Fitting a nanobody to a bacterial HEPN domain

How does a binder hold a surface that mixes oily rings, charged side chains and stretches of loop? That is the problem posed by this site on a bacterial RiboL-PSP-HEPN domain-containing protein, where segments from both ends of the chain come together. Our binder is a nanobody, and each round mutates the best design so far, the parent sequence. All structures and effects here come from computation, not experiment.

Target sequence: MEQFDFFGQQLFEEAKYYLENAKLESENAAKAEAFMHASLLLGMSALEAYVNSISEELCKSFNLSIYERSLLSEKQIKINNGSLDLSSSLKMIRLIDRIEFIYCKYSHKAITNEDEWDRSIKQTIDLRNNLVHPKTKIQISYTQVETALNSILNTVNKLFNAVYKQNVPIFNYGLQSIYLE

Starting nanobody: QVQLVESGGGSVQAGGSLRLSCAASGYTSSIKVFGWFRQAPGKEREGVAALVVKYGSTYYADSVKGRFTVSLDNAKNTVYLQMNSLKPEDTALYYCAAAKRLPPRAFDPGEYDYWGQGTQVTVSA

Backbone model:
Amino acid sequence: MEQFDFFGQQLFEEAKYYLENAKLESENAAKAEAFMHASLLLGMSALEAYVNSISEELCKSFNLSIYERSLLSEKQIKINNGSLDLSSSLKMIRLIDRIEFIYCKYSHKAITNEDEWDRSIKQTIDLRNNLVHPKTKIQISYTQVETALNSILNTVNKLFNAVYKQNVPIFNYGLQSIYLE
Amino acid sequence: QVQLVESGGGSVQAGGSLRLSCAASGYTSSIKVFGWFRQAPGKEREGVAALVVKYGSTYYADSVKGRFTVSLDNAKNTVYLQMNSLKPEDTALYYCAAAKRLPPRAFDPGEYDYWGQGTQVTVSA
Repeated sequence: MEQFDFFGQQLFEEAKYYLENAKLESENAAKAEAFMHASLLLGMSALEAYVNSISEELCKSFNLSIYERSLLSEKQIKINNGSLDLSSSLKMIRLIDRIEFIYCKYSHKAITNEDEWDRSIKQTIDLRNNLVHPKTKIQISYTQVETALNSILNTVNKLFNAVYKQNVPIFNYGLQSIYLE
Repeated sequence: QVQLVESGGGSVQAGGSLRLSCAASGYTSSIKVFGWFRQAPGKEREGVAALVVKYGSTYYADSVKGRFTVSLDNAKNTVYLQMNSLKPEDTALYYCAAAKRLPPRAFDPGEYDYWGQGTQVTVSA
């Protein structure tokens, strides 16, 4: 696997750094809230980057059906001279569907209601969606963002173990960022 | 600002060892990643090794994995590249580099903010 591709990790380190700054901000609640919003959004972007990177790696395999490749690459299927192929047209696939597909296919396990990580990441996705598409004014607590980032880290690690049979390199560093001195 | 000064280059026979040093000075707390790069004549600069300062995690190009080791002495602000089992194809000008943020790709030279002058390594057959 491309251990040299730091893009997901770069975004996750930034998310951790903003959460650290939110905790350190004792005087201005609005500033702390801005840090928490940035942290949550960057954490979700990191998750998407990891999923995209894993999906791109998996799509190089010729052991996938065209439907599986379509789902992983987010590209529509077209017919070209009687053969099925991927088009350049994009197909929007829910992030959770891509995550669950990768996990189930490569771990050879079904997801059940015993899988706390799956429930937790769904709650995290809902939290991000409520932030960017609010029906009412929302207030996000430090604990909610902390839980969300841990959920993202655990989810990425579940995918790494399913696909690469190893932990994601950042797993043991938790929510401590490289930027806080 | 940060200054990087490499040392330890030289000539060795194939199978030999060298240890490169890179002393960092100035605002070194801003450095998040150290990288070693090399450039052989007529070739593009390529990444060799990288180290994430806070975690101590290390990354290596496939061509040097198992033979080279990058390490950091925080007390001296000095990063090292231990090069063992050297081959003629390791002959190059070796650069130390530092980044203020985690680069999206460990071996993208455009993501590194500070560069040393380079130190020559020559490996004879």

Numbering runs sequentially along each chain, without an antibody scheme. Mutations are always in the nanobody, whose binding loops are CDR1, CDR2 and CDR3.

Does P104S make the binder stick better? In CDR3, P104 rests against target Q10 and forms backbone hydrogen bonds with target F6 and F7. Yes, predicted binding improves, and the mutation stays. Serine keeps those bonds and packs against F7, although binder K54 and P103 lose contacts. Removing proline's ring may let the loop settle more comfortably.

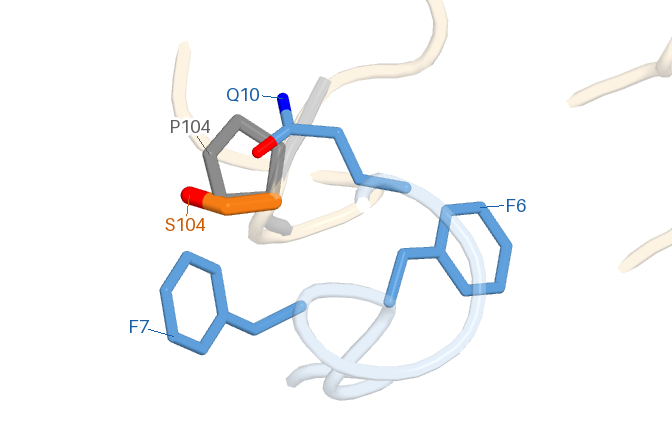
P104S near target F6, F7 and Q10, with the old side chain gray, the new one orange and target residues blue. Dashes in these pictures mark polar contacts in a single prediction; some don't hold up in repeat predictions, and the text doesn't count them.

Which way does V33I move binding? V33, in CDR1, has no steady contact with the target. The prediction hardly moves, so valine stays. Isoleucine only grazes target F6, probably too lightly to matter.

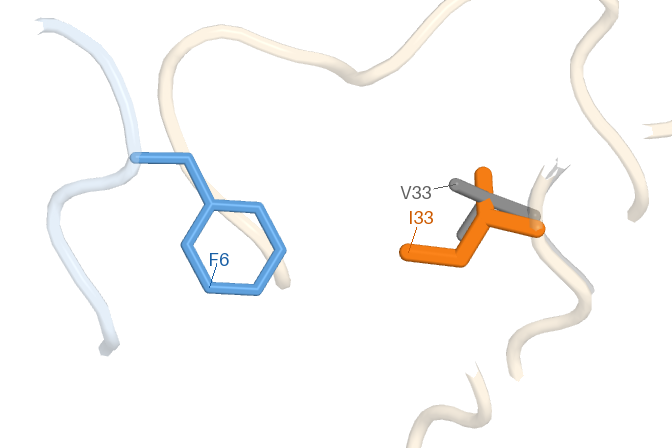
V33I beside target F6.

Does F107Y help or harm? The ring of F107, in CDR3, lies against target F4. It harms predicted binding and is dropped. Tyrosine loses that packing and merely brushes target E2 and Q3, perhaps because the added hydroxyl makes the side chain too long to sit in the same place.

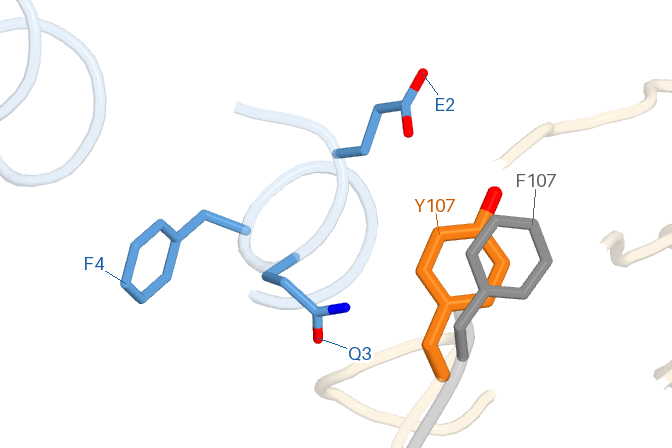
F107Y with target E2, Q3 and F4.

Does I31T+Y55L tighten the grip? I31, in CDR1, makes no lasting contact. Y55, in CDR2, hydrogen-bonds to target E13, K16 and the Q176 backbone, and packs against E13, Y173 and I178. No, predicted binding is far worse, and both are discarded. T31 stays clear of the target, while L55 keeps Y173 and I178 but loses the bonds to E13, K16 and Q176. Binder K32 also loses its salt bridge to target E181. Leucine's lack of a polar group is a likely factor, but this round cannot separate the mutations.

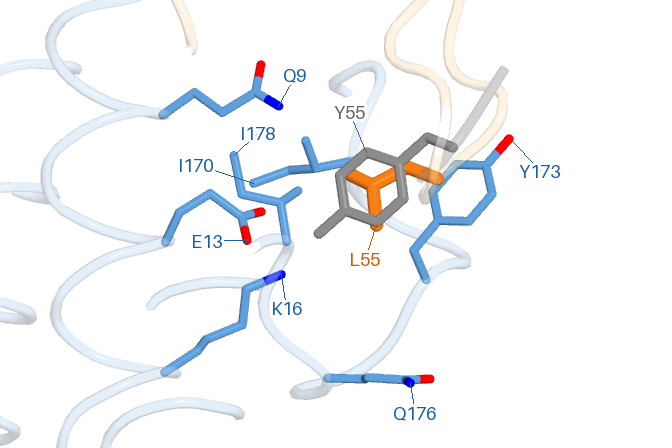
Y55L among target residues including E13, K16, Y173, Q176 and I178.

In which direction does S29K take binding? S29, in CDR1, just brushes target E181. There is no real predicted change, and serine remains. Lysine also only grazes E181: opposite charges can sit near each other without forming a salt bridge.

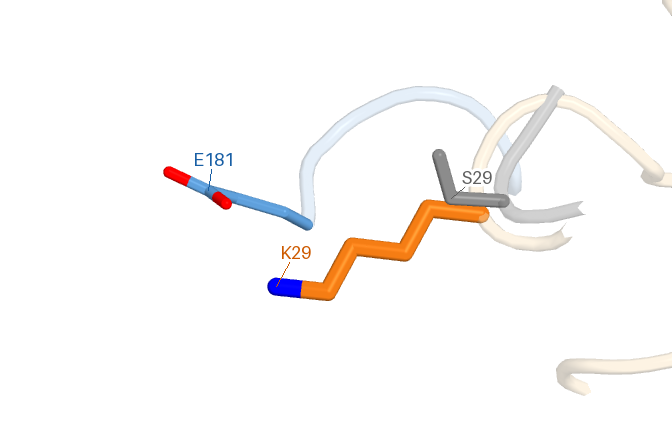
S29K near target E181.

Is A106G a help or a harm? A106, in CDR3, packs against target F4 and F6 and shares a backbone hydrogen bond with F4. A harm, by prediction, so alanine stays. Glycine loses the bond and keeps only faint contact with F6. The methyl group probably both fills space by the rings and steadies the backbone.

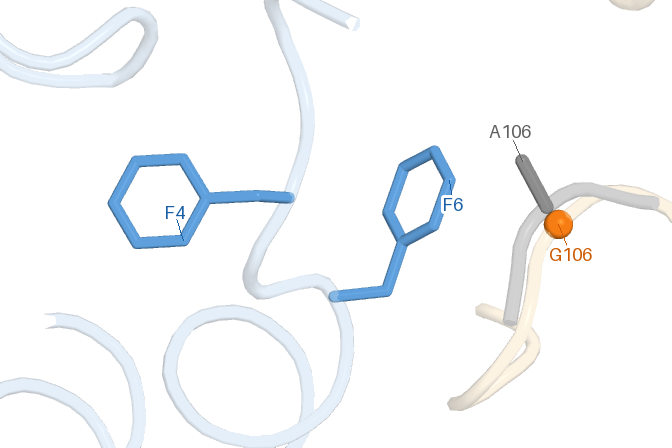
A106G beside target F4 and F6.

Does A50F improve the hold? A50, in CDR2, has no consistent target contact. Yes, modelled binding improves, and F50 joins the parent sequence. The new ring reaches target F6, plausibly burying oily surface that alanine is too short to cover.

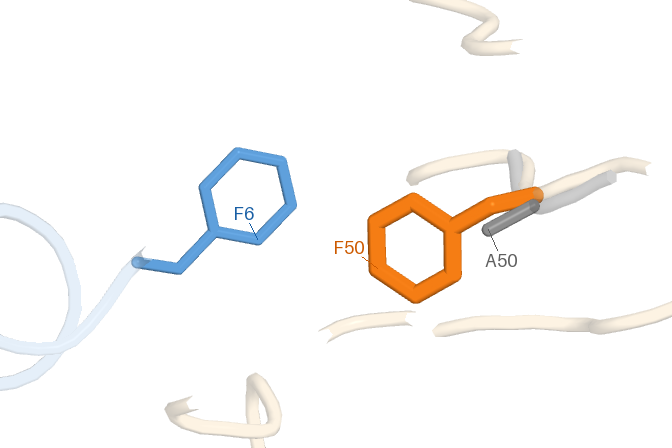
A50F next to target F6.

Does K32M send binding up or down? K32, in CDR1, leans on target Y179 and forms a salt bridge with E181. Sharply down, in the prediction, so lysine stays. Methionine packs against I178 and Y179 but has no charge to offer E181. Binder R101 and L102 also lose their contacts with Y179, suggesting that the lysine helps organize this whole corner.

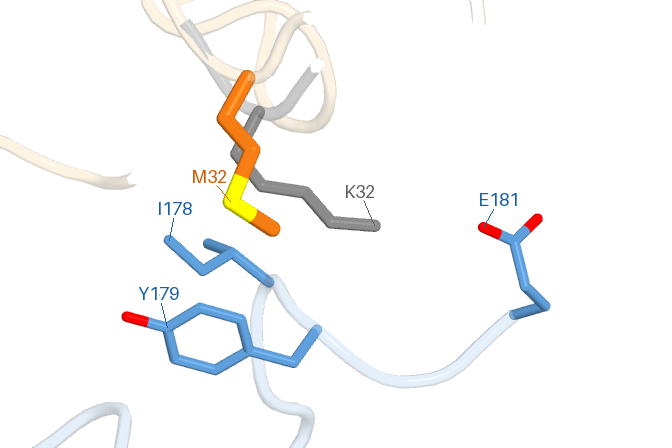
K32M with target I178, Y179 and E181.

Does K32Y, replacing that same partner of Y179 and E181, help or harm? It greatly harms predicted binding and is set aside. Tyrosine also packs against I178 and Y179, but the salt bridge and the same neighboring contacts vanish. Apparently neither a flexible oily chain nor a ring replaces the positive charge.

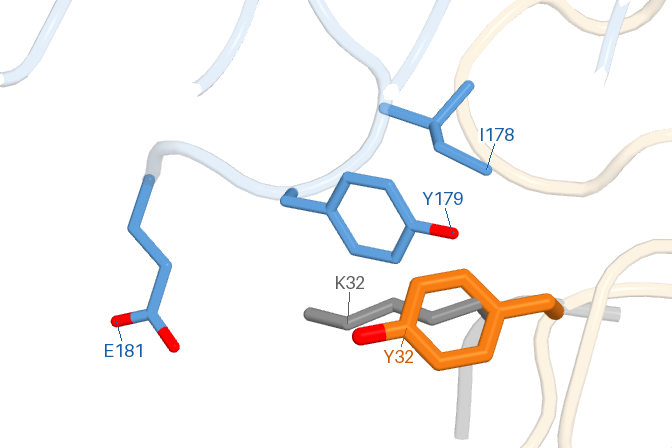
K32Y with target I178, Y179 and E181.

Does R101Y make for a better binder? R101, in CDR3, lies against target Y179. No, computed binding stays roughly where it was, and arginine is kept. Tyrosine makes the same contact, so either side chain seems to supply enough surface.

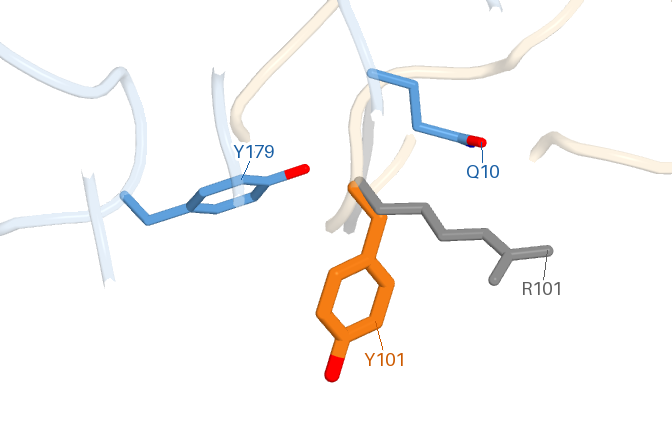
R101Y near target Q10 and Y179.

Where does S104L+R105D take binding? In CDR3, S104 pairs its backbone with target F6 and F7 and packs against F7, while R105 skims F4. Predicted binding deteriorates severely, and neither is kept. The variant has no reliable bound arrangement, leaving no contacts to read. Added bulk or the reversed charge could be responsible, the latter because target E2 and D5 are also acidic.

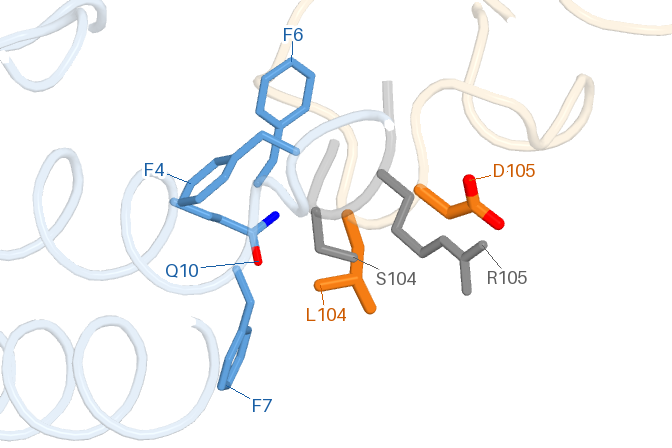
The S104L+R105D site with target F4, F6, F7 and Q10.

Does F50W+S104F help or harm? F50 sits against target F6, and S104 holds the backbone of F6 and F7. It harms predicted binding badly, and the parent sequence stands. The complex again cannot be modelled with confidence. Enlarging both residues around F6 may crowd the site, though neither can be blamed alone.

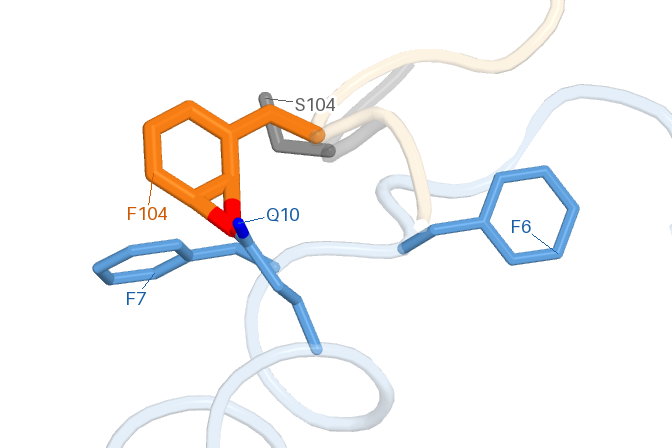
S104F near target F6, F7 and Q10.

Does Y55L on its own strengthen binding? The tyrosine links target E13, K16 and Q176 while resting on Y173 and I178. No, predicted binding is worse, so Y55 remains. Leucine retains the Y173 and I178 packing and a backbone hydrogen bond with Y173, but loses the other polar links. Oily contact alone seems insufficient here.

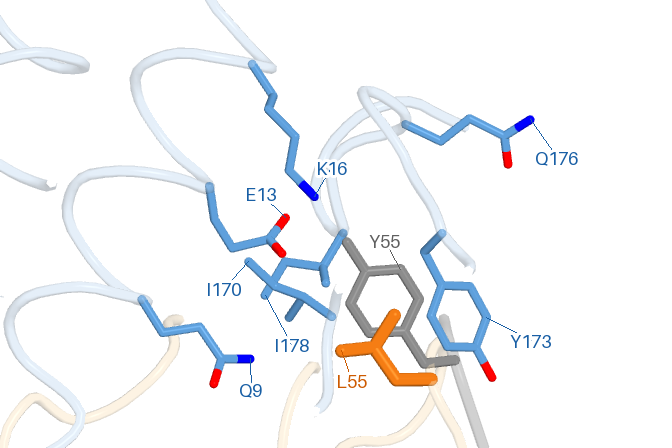
Y55L among target residues including E13, K16, Y173, Q176 and I178.

Which way does P103L shift binding? P103, in CDR3, makes only glancing contact with target F6 and Q10. Steeply downward, by prediction, and proline stays. No dependable binding geometry emerges. Such light contacts do not explain the loss, but proline may hold the loop in the shape its neighbors need.

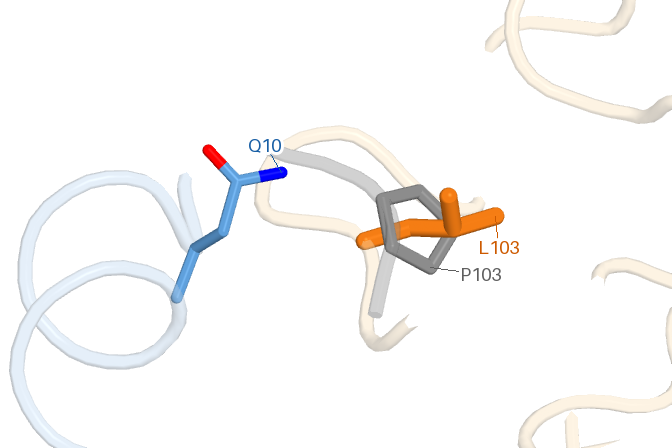
P103L near target Q10, with the variant laid onto the earlier design's pose.

Does F107N+E111L help or harm? Both are in CDR3, where F107 packs against target F4 and E111 grazes Q10. It helps predicted binding, and both enter the parent sequence. N107 still packs against F4, while L111 has no steady contact. Binder F50 shifts from F6 to F4, framework residue A61 also meets F4, and R101 gains a salt bridge with target E14. A smaller residue at 107 may let F4 nestle in, and losing the charge at 111 may free R101, but the credit belongs to the pair.

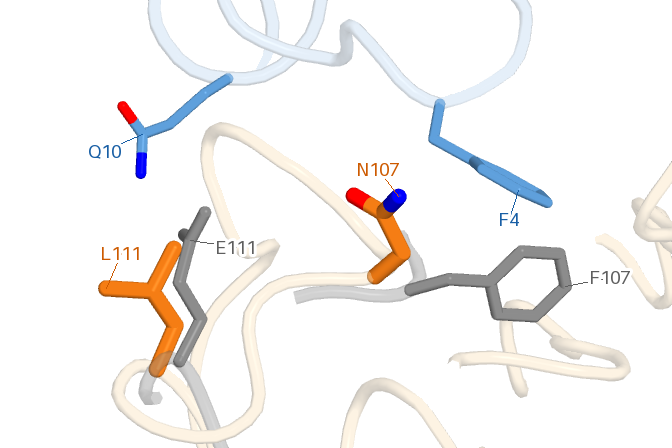
F107N+E111L with target F4 and Q10.

Does V52I make the binder stick better? V52, in CDR2, lightly touches target I178. No, predicted binding is about the same, and valine remains. Isoleucine skims Q9 and I178, apparently adding little useful packing, while binder K32 loses contact with I178.

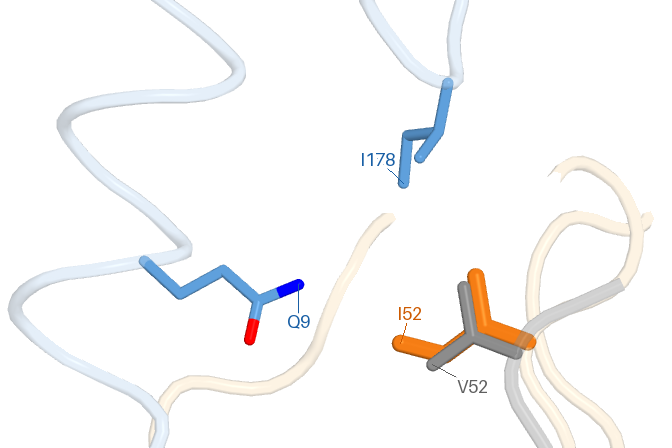
V52I near target Q9 and I178.

In which direction does S104F alone move binding? Serine packs against target F7 and is backbone-bonded to F6 and F7. Downward, in the model, so serine stays. Phenylalanine preserves those contacts, which therefore do not explain the drop. Binder L102 does lose target I178, hinting that the bulk disturbs the loop.

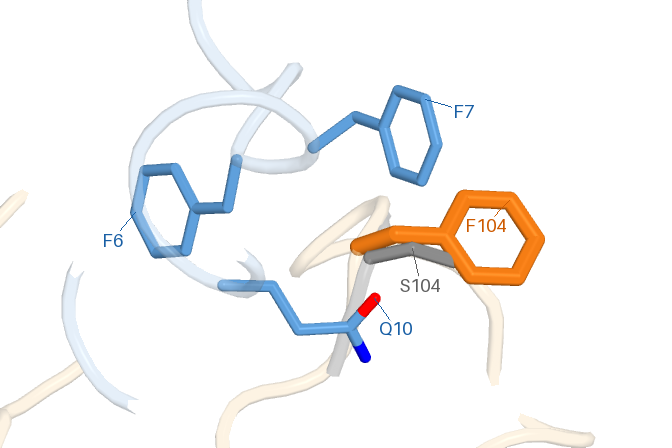
S104F with target F6, F7 and Q10.

The best design overall is A50F+P104S+F107N+E111L. It has a confidently modelled interface and is predicted to bind far better than the start.

Final nanobody: QVQLVESGGGSVQAGGSLRLSCAASGYTSSIKVFGWFRQAPGKEREGVAFLVVKYGSTYYADSVKGRFTVSLDNAKNTVYLQMNSLKPEDTALYYCAAAKRLPSRANDPGLYDYWGQGTQVTVSA

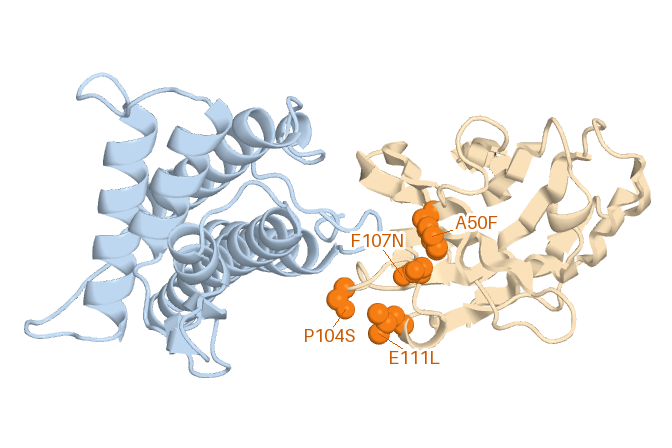
The final complex, with the target pale blue, the binder pale orange and side chains that differ from the start as orange spheres.

So what does this target want? Around its F4, F6 and F7, the predictions favor backbone pairing through small binder residues, serine at 104 and alanine at 106, with proline at 103 and phenylalanine at 50. Position 107 needs no ring, at least when asparagine there comes with leucine at 111. Around the target's other end, they favor lysine at 32 for E181, and tyrosine at 55, which combines packing on Y173 and I178 with hydrogen bonds to E13 and K16. Binder K54 and L102 also contribute contacts, as do R101 and R105 through salt bridges to target E14 and E2, though these are untested or, for R101, replaceable in an earlier parent sequence.

The predictions argue against removing the charge at 32 or the polar ring at 55, and against leucine at 103, bulk at 104, glycine at 106 and tyrosine at 107. Substitutions that only graze the target, as at 29, 33 and 52, are expected to gain little.